# Side-chain changes in an antibody Fv against acylphosphatase

Target, acylphosphatase (residues unprefixed): MRLTALVSGHVQGVGYRLFVQRYARDLGLHGYAENLSDGKVEVIAEGDEDALNRLLHWLRRGPPHARVQAVDTQYSEETGLREFHIY

Starting Fv (heavy chain H: and light chain L:, each numbered sequentially): VH: QVQLQQSGPRLVRPSQTLSLTCAISGDSVSGAMVFWSWIRQSPSRGLEWLGRTEYLDKWFNDYAVSVKSRITVNPDTSRNQFTLQLNSVTPEDTALYYCARWAPFGEDDDAPPKMYWGQGTLVTVSS VL: QSALTQPASVSGSPGQSITISCTGTSSNIGGPDYINWYQQHPDKAPKVLLYEVNKRPSGVSSRFSGSKSGNTASLTISGLQAEDQADYHCSSKTSSGTTVFGGGTKLTVL

Computed backbone of the complex, before any changes:
């Protein structure tokens, strides 16, 4: 299963993508987290549905220095991503 | 400095419930980016991860398949501790039980995962 | 049976290099990069030696290195020293995010 998440708020420059990478790896998820030019972070994660749902709870909370205002989500079929990268 | 202090009985009868407590100092059980875990070790099975609890926007638990029908890990924020409850024990549950604090590499930018362990409690399940 | 297979024992002389293997499946060793190694001296809790296959925490000697190939992860200890005599455990995550350990390897320094 694939989760596409767009994270809004004070989420760039606060270690958000690094925390996403580390937490996603702990959950056995593959994909990436990427800073977008509009100030959002895009998170693409593929793996077990329960792991994806757990990641979503973390994305809404964020690391201590982030302020997450919204997390817009879409579920779809996985495409076979490997590893978890930051862009 | 984070410290984990374990307490609980060293002898439990078969079919009873094994209950262990892990008291935390130097951190909060509801702290971000931290897993509070129970791990046991025996000569025949080696190290065996049993389960964990974490706080995100609510409490989440994850348990090993081998014990998930019998295990509960309960956080207690008022006492700053977490407990292991393992029901219906048999002699195969005899082991050295550890609690542990495990942080994935979240907020700690320059550091590897840190794992703090309790002192261990040898629990014997026997008649 | 342990989800991850390690040799029960390995031995070496001071100054030599030794390798401890940890074999699993594509789902717990081959694919993921969250393989950890733990060192455990007698009567002590394990401590993290390597994480994410080959990364060393601060304070861990560069004599310890990690790798994986296929479904086997490896811990290599170079320049073997007497204090390296200990038990070594590998771990990884299942696809559901739970942790599994290897059976452990006793290293004897001769």
């Amino acid at each position: 299963m694939r989760l596409t998440a767009l994270v809004s708020g004070h989420v760039q420059g606060v270690g958000y993508r690094l925390f996403v990478q580390r937490y996603a790896r702990d959950l056995g998820l593959h994909g990436y987290a990427e800073n977008l030019s509009d100030g959002k972070v895009e998170v693409i994660a593929e793996g077990d549905e329960d792991a994806l749902n757990r990641l979503l709870h973390w994305l809404r909370r964020g690391p201590p220095h982030a302020r997450v205002q919204a997390v817009d989500t879409q579920y779809s079929e996985e495409t076979g991503l490997r590893e978890f990268h930051i862009y | 400095q984070v410290q984990l202090q374990q307490s609980g009985p060293r002898l439990v009868r078969p079919s009873q419930t094994l209950s262990l407590t892990c008291a935390i100092s130097g951190d909060s059980v509801s702290g971000a980016m931290v897993f509070w875990s129970w791990i046991r070790q025996s000569p025949s099975r080696g190290l065996e991860w049993l389960g964990r609890t974490e706080y995100l926007d609510k409490w989440f638990n994850d348990y090993a398949v081998s014990v998930k029908s019998r295990i509960t890990v309960n956080p207690d924020t008022s006492r700053n501790q977490f407990t292991l409850q393992l029901n219906s024990v048999t002699p195969e549950d005899t082991a050295l039980y550890y609690c542990a604090r495990w942080a994935p590499f979240g907020e700690d930018d320059d550091a590897p995962p840190k794992m703090y362990w309790g002192q261990g409690t040898l629990v014997t399940v026997s008649s | 049976q342990s989800a991850l297979t390690q040799p029960a024992s390995v031995s070496g002389s001071p100054g030599q290099s030794i390798t401890i293997s940890c074999t699993g499946t594509s789902s717990n060793i081959g694919g993921p990069d969250y393989i950890n190694w733990y060192q455990q001296h007698p009567d002590k809790a394990p401590k993290v030696l390597l994480y994410e296959v080959n990364k060393r925490p601060s304070g861990v000697s560069s004599r310890f290195s990690g790798s994986k190939s296929g479904n086997t992860a490896s811990l290599t200890i170079s320049g073997l020293q007497a204090e390296d005599q200990a038990d070594y455990h590998c771990s990884s995550k299942t696809s559901s995010g739970t942790t599994v350990f290897g059976g452990g390897t006793k290293l004897t320094v001769l």

All structures and binding changes described here were predicted by computation, and none was measured.

Mutant 1. H:L56K replaced a CDR-H2 leucine that lay against R54, H57 and W58 and made a backbone hydrogen bond to R61. The mutant was predicted to bind far less avidly than the starting design, which remained the running best. It could not be placed reliably on the target, perhaps because lysine brought positive charge near two arginines.

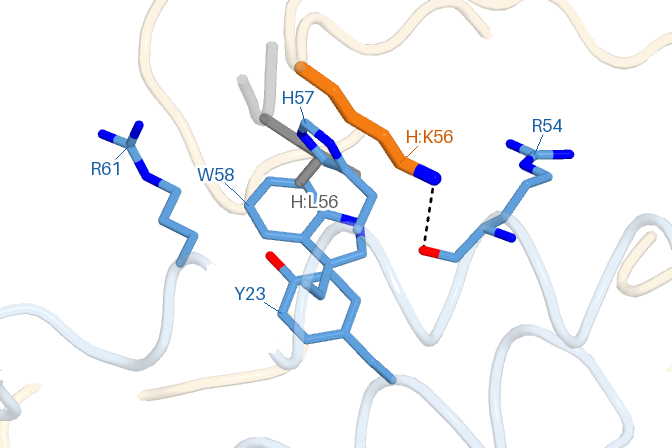
H:L56K beside R54, H57, W58 and R61, with the old side chain gray, the new one orange and target residues blue. The close-ups each come from a single predicted structure, whose polar contacts are dashed; only those that persist from model to model count as bonds in the text.

Mutant 2. H:M33F, H:F105D and H:G106D altered CDR-H1 and CDR-H3. The methionine had touched F19 and W58, the phenylalanine had touched R22, and the glycine had grazed F19 and R22. Together the changes hurt predicted binding severely and were dropped. No dependable structure emerged to explain why, though two more carboxylates in an already acidic loop may have been costly.

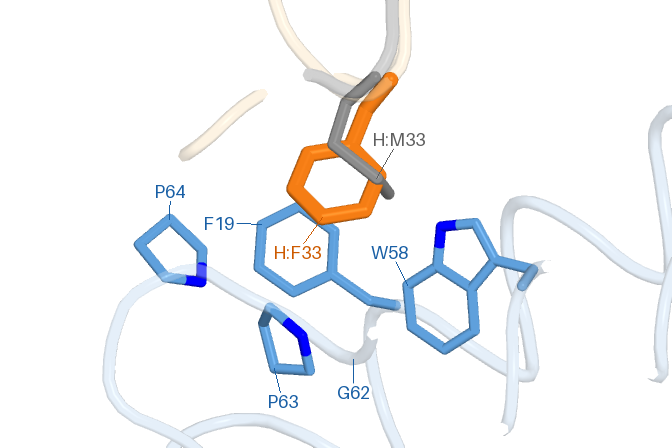
H:M33F near F19, W58, P63 and P64.

Mutant 3. H:S30W, H:E107S and L:Y34W replaced residues that respectively grazed R61, grazed H65 and rested on R25. Predicted binding was essentially unchanged, so the starting design stayed. H:W30 made a backbone hydrogen bond to R61, H:S107 had no lasting contact, and L:W34 added a hydrogen bond to the R25 backbone. These extra bonds brought no evident net benefit.

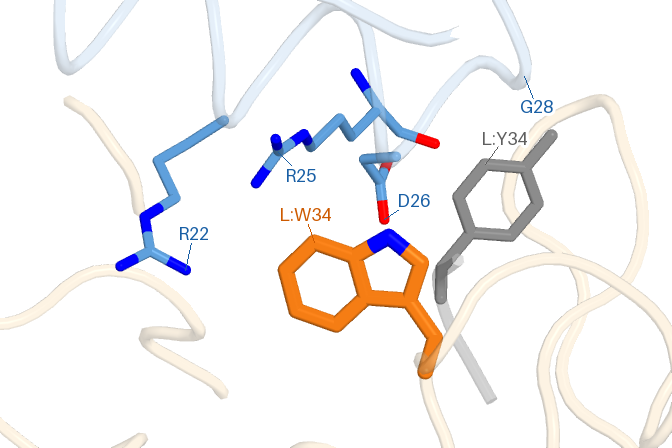
L:Y34W near R22, R25, D26 and G28.

Mutant 4. H:E54M, H:F60Y and H:F105D came next. H:E54 had hydrogen-bonded to Y23 and formed a salt bridge with R54, H:F60 had lain against R54 and H57, and H:F105 against R22. The mutant performed far worse than the running best in the prediction and was discarded. Its placement was uncertain. H:F105D, shared with mutant 2, was a plausible culprit but was never tested alone.

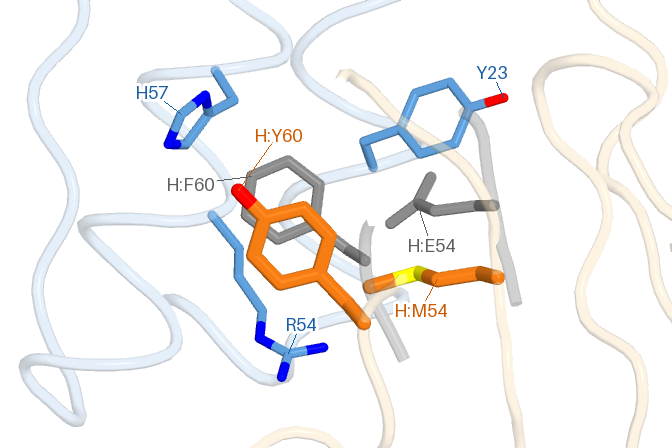
H:F60Y and H:E54M near Y23, R54 and H57.

Mutant 5. H:E54Y alone replaced the CDR-H2 glutamate that engaged Y23 and R54. This mutant was a keeper, predicted to bind far better, and became the running best. The tyrosine hydrogen-bonded to R54 and leaned on W58. Nearby, H:F35 gained contact with W58, and H:M33 and H:P104 with Y23, although H:Y55 lost its backbone bond to R61. A ring with a polar tip probably suited this partly aromatic surface well enough to outweigh the lost salt bridge.

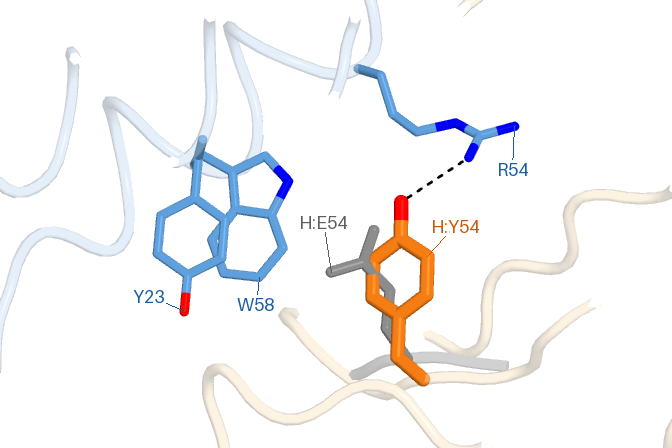
H:E54Y among Y23, R54 and W58.

Mutant 6. H:M33F, H:F105Y and L:Y34N were combined. By now H:M33 touched F19, Y23, W58 and P64; H:F105 touched L18, F19, Y23 and P63; and L:Y34 touched R25 and D26. With these swapped in, the Fv ended up a stronger predicted binder and the new running best. H:F33 traded W58 for R61 and P63, H:Y105 kept the same partners, and L:N34 hydrogen-bonded to the R25 backbone. L:K68 also gained a salt bridge with E83. Aromatic packing against the proline-containing loop may have helped, but the gain belonged to the trio.

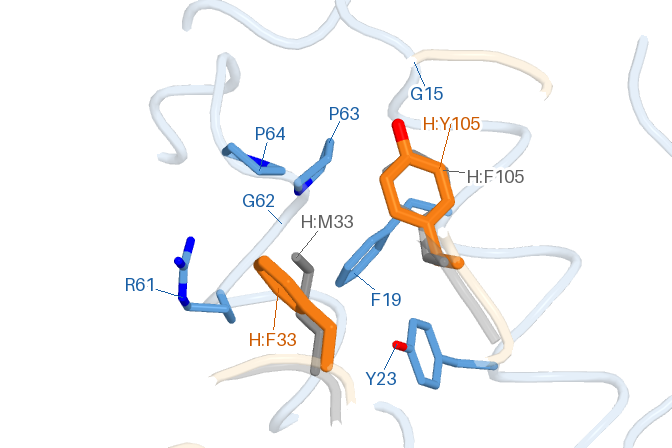
H:F105Y and H:M33F near F19, Y23, R61, P63 and P64.

Mutant 7. L:P32S replaced a CDR-L1 proline resting on target H30. The mutant was expected to bind about as well as the running best and was not kept. Serine made no steady contact. L:G31 gained a backbone hydrogen bond to H30 while light-chain links to R82 and E83 disappeared, possibly an even trade.

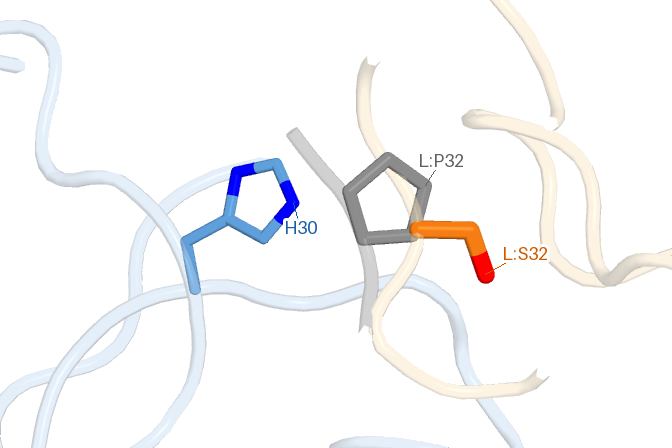
L:P32S beside target H30.

Mutant 8. L:D33L, L:S95T and L:G97S altered CDR-L1 and CDR-L3. The aspartate, though close to the like-charged E83, had formed a salt bridge with R25 and a hydrogen bond to the F84 backbone. The other two had only brushed the surface around target L27. The changes hurt predicted binding badly and were dropped. L:L33 touched only G28, and neighboring contacts with R25 were lost, while L:S97 bonded to the L27 backbone. Losing the aspartate's polar network was the likeliest cause.

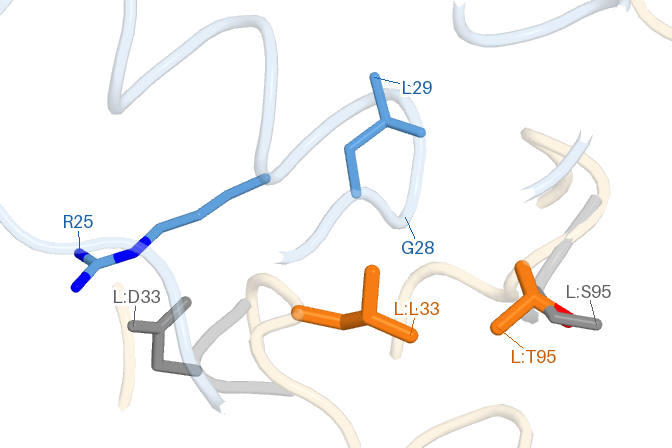
L:D33L and L:S95T near target R25, G28 and L29, with the old binder laid onto the new pose.

Mutant 9. L:P32S, L:Y51W and L:T98K replaced the proline on H30, a framework tyrosine that grazed R22, and a threonine without steady contact. Predicted binding improved, and this became the running best. L:W51 settled against R22, L:S32 only skimmed H30, and L:K98 found no regular partner. L:G31 gained a backbone bond to H30, while H:A111 lost one to R22. Since L:P32S alone had been neutral, the broad tryptophan ring against arginine was a likely, though unisolated, contributor.

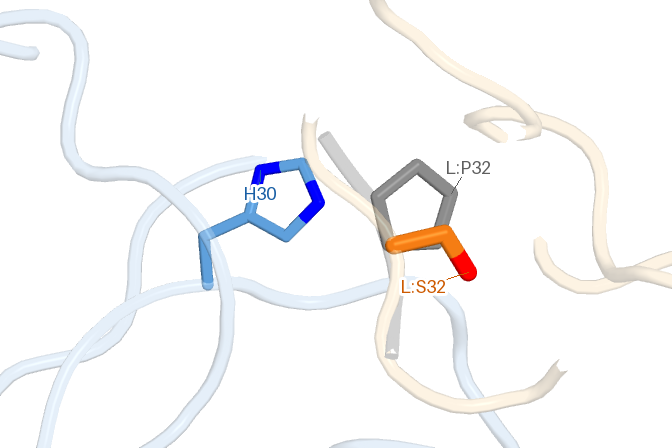
L:P32S next to target H30.

Mutant 10. H:P104F, H:Y105F and L:S32P followed. H:P104 had contacted R22 and Y23, H:Y105 had covered L18, F19, Y23 and P63, and L:S32 had skimmed H30. The mutant was predicted to perform worse than the running best and was set aside. H:F104 added packing against R22 and D26, and H:F105 exchanged P63 for R22. However, L:E52 lost its salt bridge with R22, and backbone bonds to Y23 and H30 vanished. Crowding around R22 may have displaced better interactions.

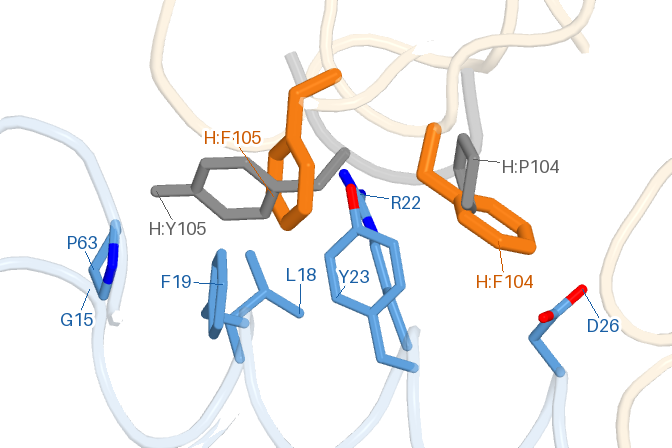
H:Y105F and H:P104F near F19, R22, Y23, D26 and P63.

Mutant 11. H:A32I, H:Y54Q and H:L56Y replaced an alanine grazing R61, the tyrosine engaging R54 and W58, and the leucine against H57, W58 and R61. This was one to drop, with far weaker predicted binding. H:I32 reached R61 and H:Y56 added hydrogen bonds to the target backbone, but H:Q54 scarcely met R54 or W58, and H:F35 lost W58. Removing the ring at H:54 probably hurt, as the extra bulk at H:56 may have.

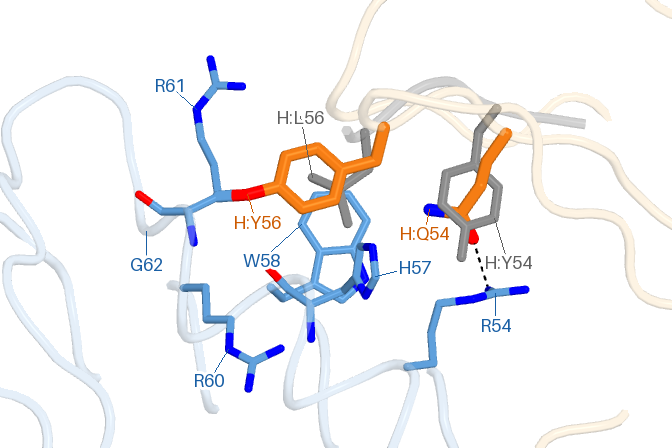
H:L56Y and H:Y54Q near R54, H57, W58 and R61.

Mutant 12. L:S32K replaced the serine skimming H30. With lysine swapped in, the Fv was predicted to bind much like the running best, which stayed. Lysine touched G28 and hydrogen-bonded to H30, but L:N34 lost its bond to the R25 backbone, perhaps cancelling the benefit.

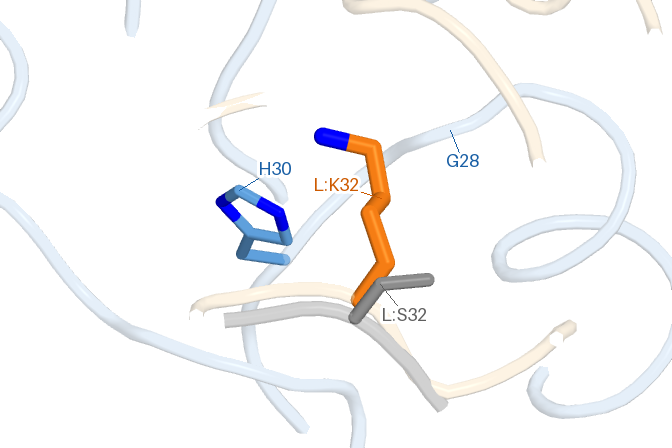
L:S32K beside target G28 and H30.

Mutant 13. H:F33V, L:S27Y and L:D33M came together. H:F33 had packed against F19, R61, P63 and P64, L:S27 had no steady partner, and L:D33 had engaged R25, E83 and F84. The mutant was expected to bind less avidly than the running best and was discarded. Valine gained W58 but lost R61 and both prolines, and L:Y27 remained unengaged. Methionine stayed against R25 and E83 without the salt bridge or the bond to F84. Either the smaller side chain or the missing charge could have been responsible.

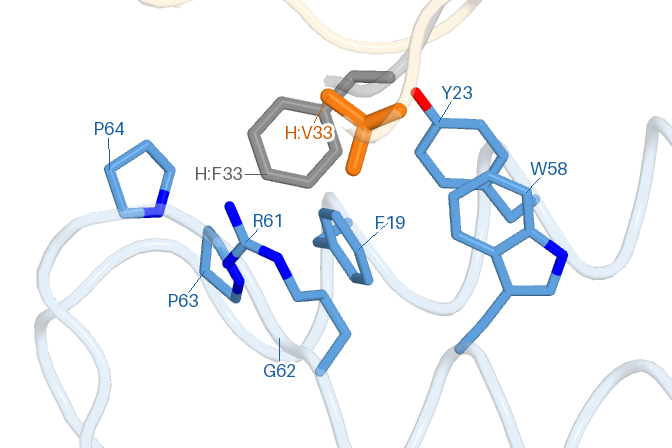
H:F33V near F19, W58, R61, P63 and P64.

Mutant 14. H:L56R replaced the leucine lying on H57, W58 and R61. The change hurt predicted binding sharply and was rejected. Arginine still touched W58 and R61 but lost H57, and put its positive charge beside R61. Repulsion probably contributed, as suspected for lysine.

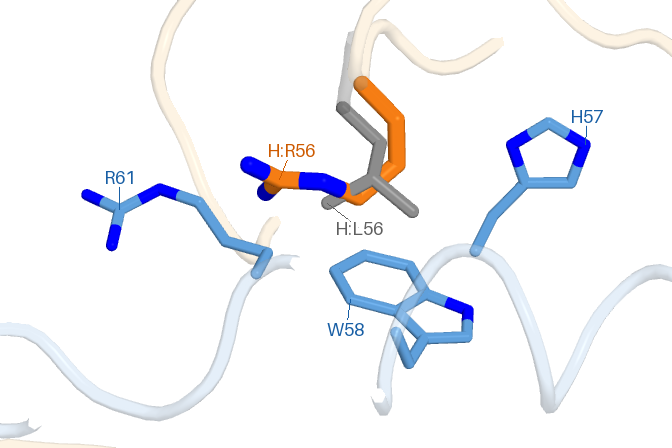
H:L56R beside H57, W58 and R61.

Mutant 15. H:L56D, H:K58E and L:D33S replaced that same leucine, a lysine brushing H57, and the aspartate paired with R25. Predicted binding was greatly reduced, and the running best stood. H:D56 gained a salt bridge with R61 and a hydrogen bond to H57, but H:D57 lost its hold on H57, and H:E58 made no stable contact. L:S33 kept the F84 bond but not the R25 salt bridge. That loss, or the cost of stripping water from a charge at H:56, may have outweighed the new pairing.

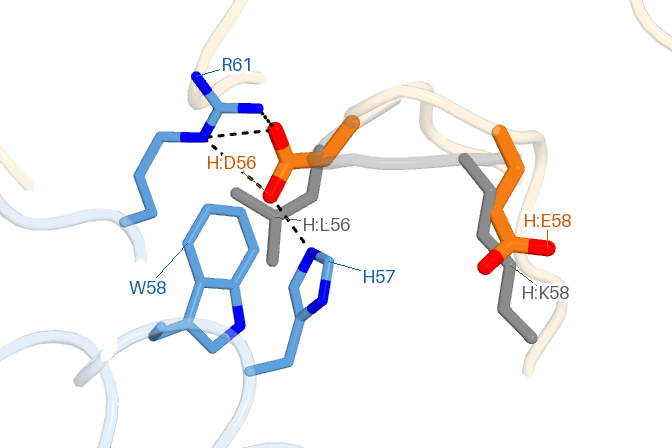
H:L56D and H:K58E near H57, W58 and R61.

Mutant 16. H:F33I, L:S32D and L:T94R replaced the phenylalanine spanning F19 and the target's prolines, and residues grazing H30 and G28. The mutant performed worse than the running best in the prediction and was dropped. Like valine, isoleucine reached W58 but not R61, P63 or P64. Neither new light-chain residue made firm contact, and L:G31 lost its backbone bond with E83. Isoleucine's shorter reach was a plausible part of the decline.

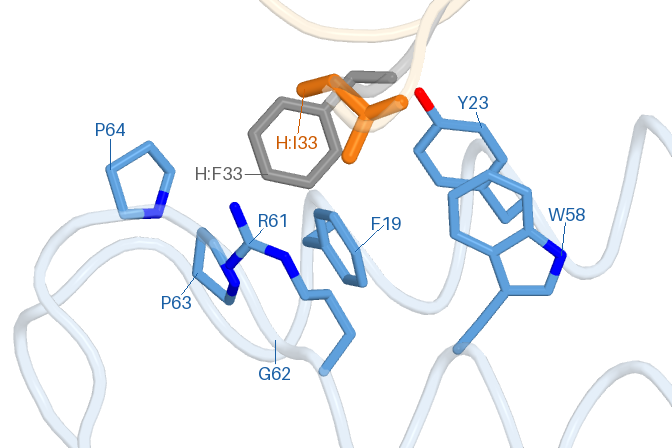
H:F33I near F19, Y23, W58, P63 and P64.

The best design overall was mutant 9, predicted to bind far better than the start, with a confidently modelled interface. It carried H:M33F, H:E54Y, H:F105Y, L:P32S, L:Y34N, L:Y51W and L:T98K.

Final Fv: VH: QVQLQQSGPRLVRPSQTLSLTCAISGDSVSGAFVFWSWIRQSPSRGLEWLGRTYYLDKWFNDYAVSVKSRITVNPDTSRNQFTLQLNSVTPEDTALYYCARWAPYGEDDDAPPKMYWGQGTLVTVSS VL: QSALTQPASVSGSPGQSITISCTGTSSNIGGSDNINWYQQHPDKAPKVLLWEVNKRPSGVSSRFSGSKSGNTASLTISGLQAEDQADYHCSSKTSSGKTVFGGGTKLTVL

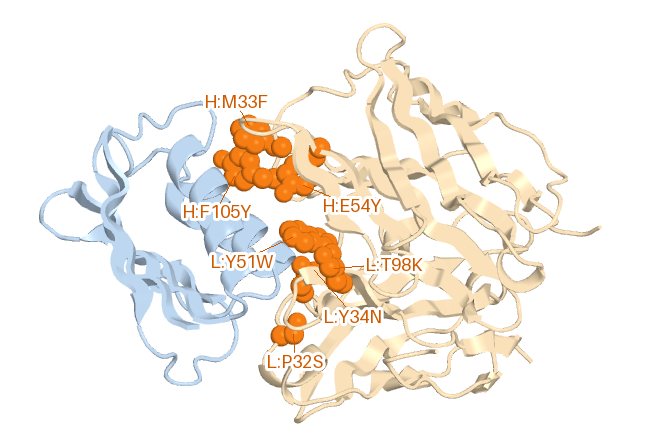
The whole final complex, with the target pale blue, the binder pale orange and side chains that differ from the start as orange spheres.

The predictions favored aromatic and nonpolar side chains across the target's helical surface around F19, Y23 and W58. The clearest cases, each tested alone, were tyrosine at H:54, which combined packing with a hydrogen bond, and leucine at H:56. Combined changes supported phenylalanine at H:33 to reach P63 and P64, tyrosine at H:105, and tryptophan at L:51 against R22. Around R25 and D26, the favored design used polar partners: aspartate at L:33, asparagine at L:34, and salt bridges from L:E52, H:R52 and L:K93. Single changes at L:32 mattered little.

The predictions disfavored designs with either charge at H:56, a smaller branched residue at H:33, aspartate at H:105, extra bulk at H:104, or an uncharged residue at L:33, although most of these came with other changes. New contacts often brought no predicted gain when established ones were lost alongside them.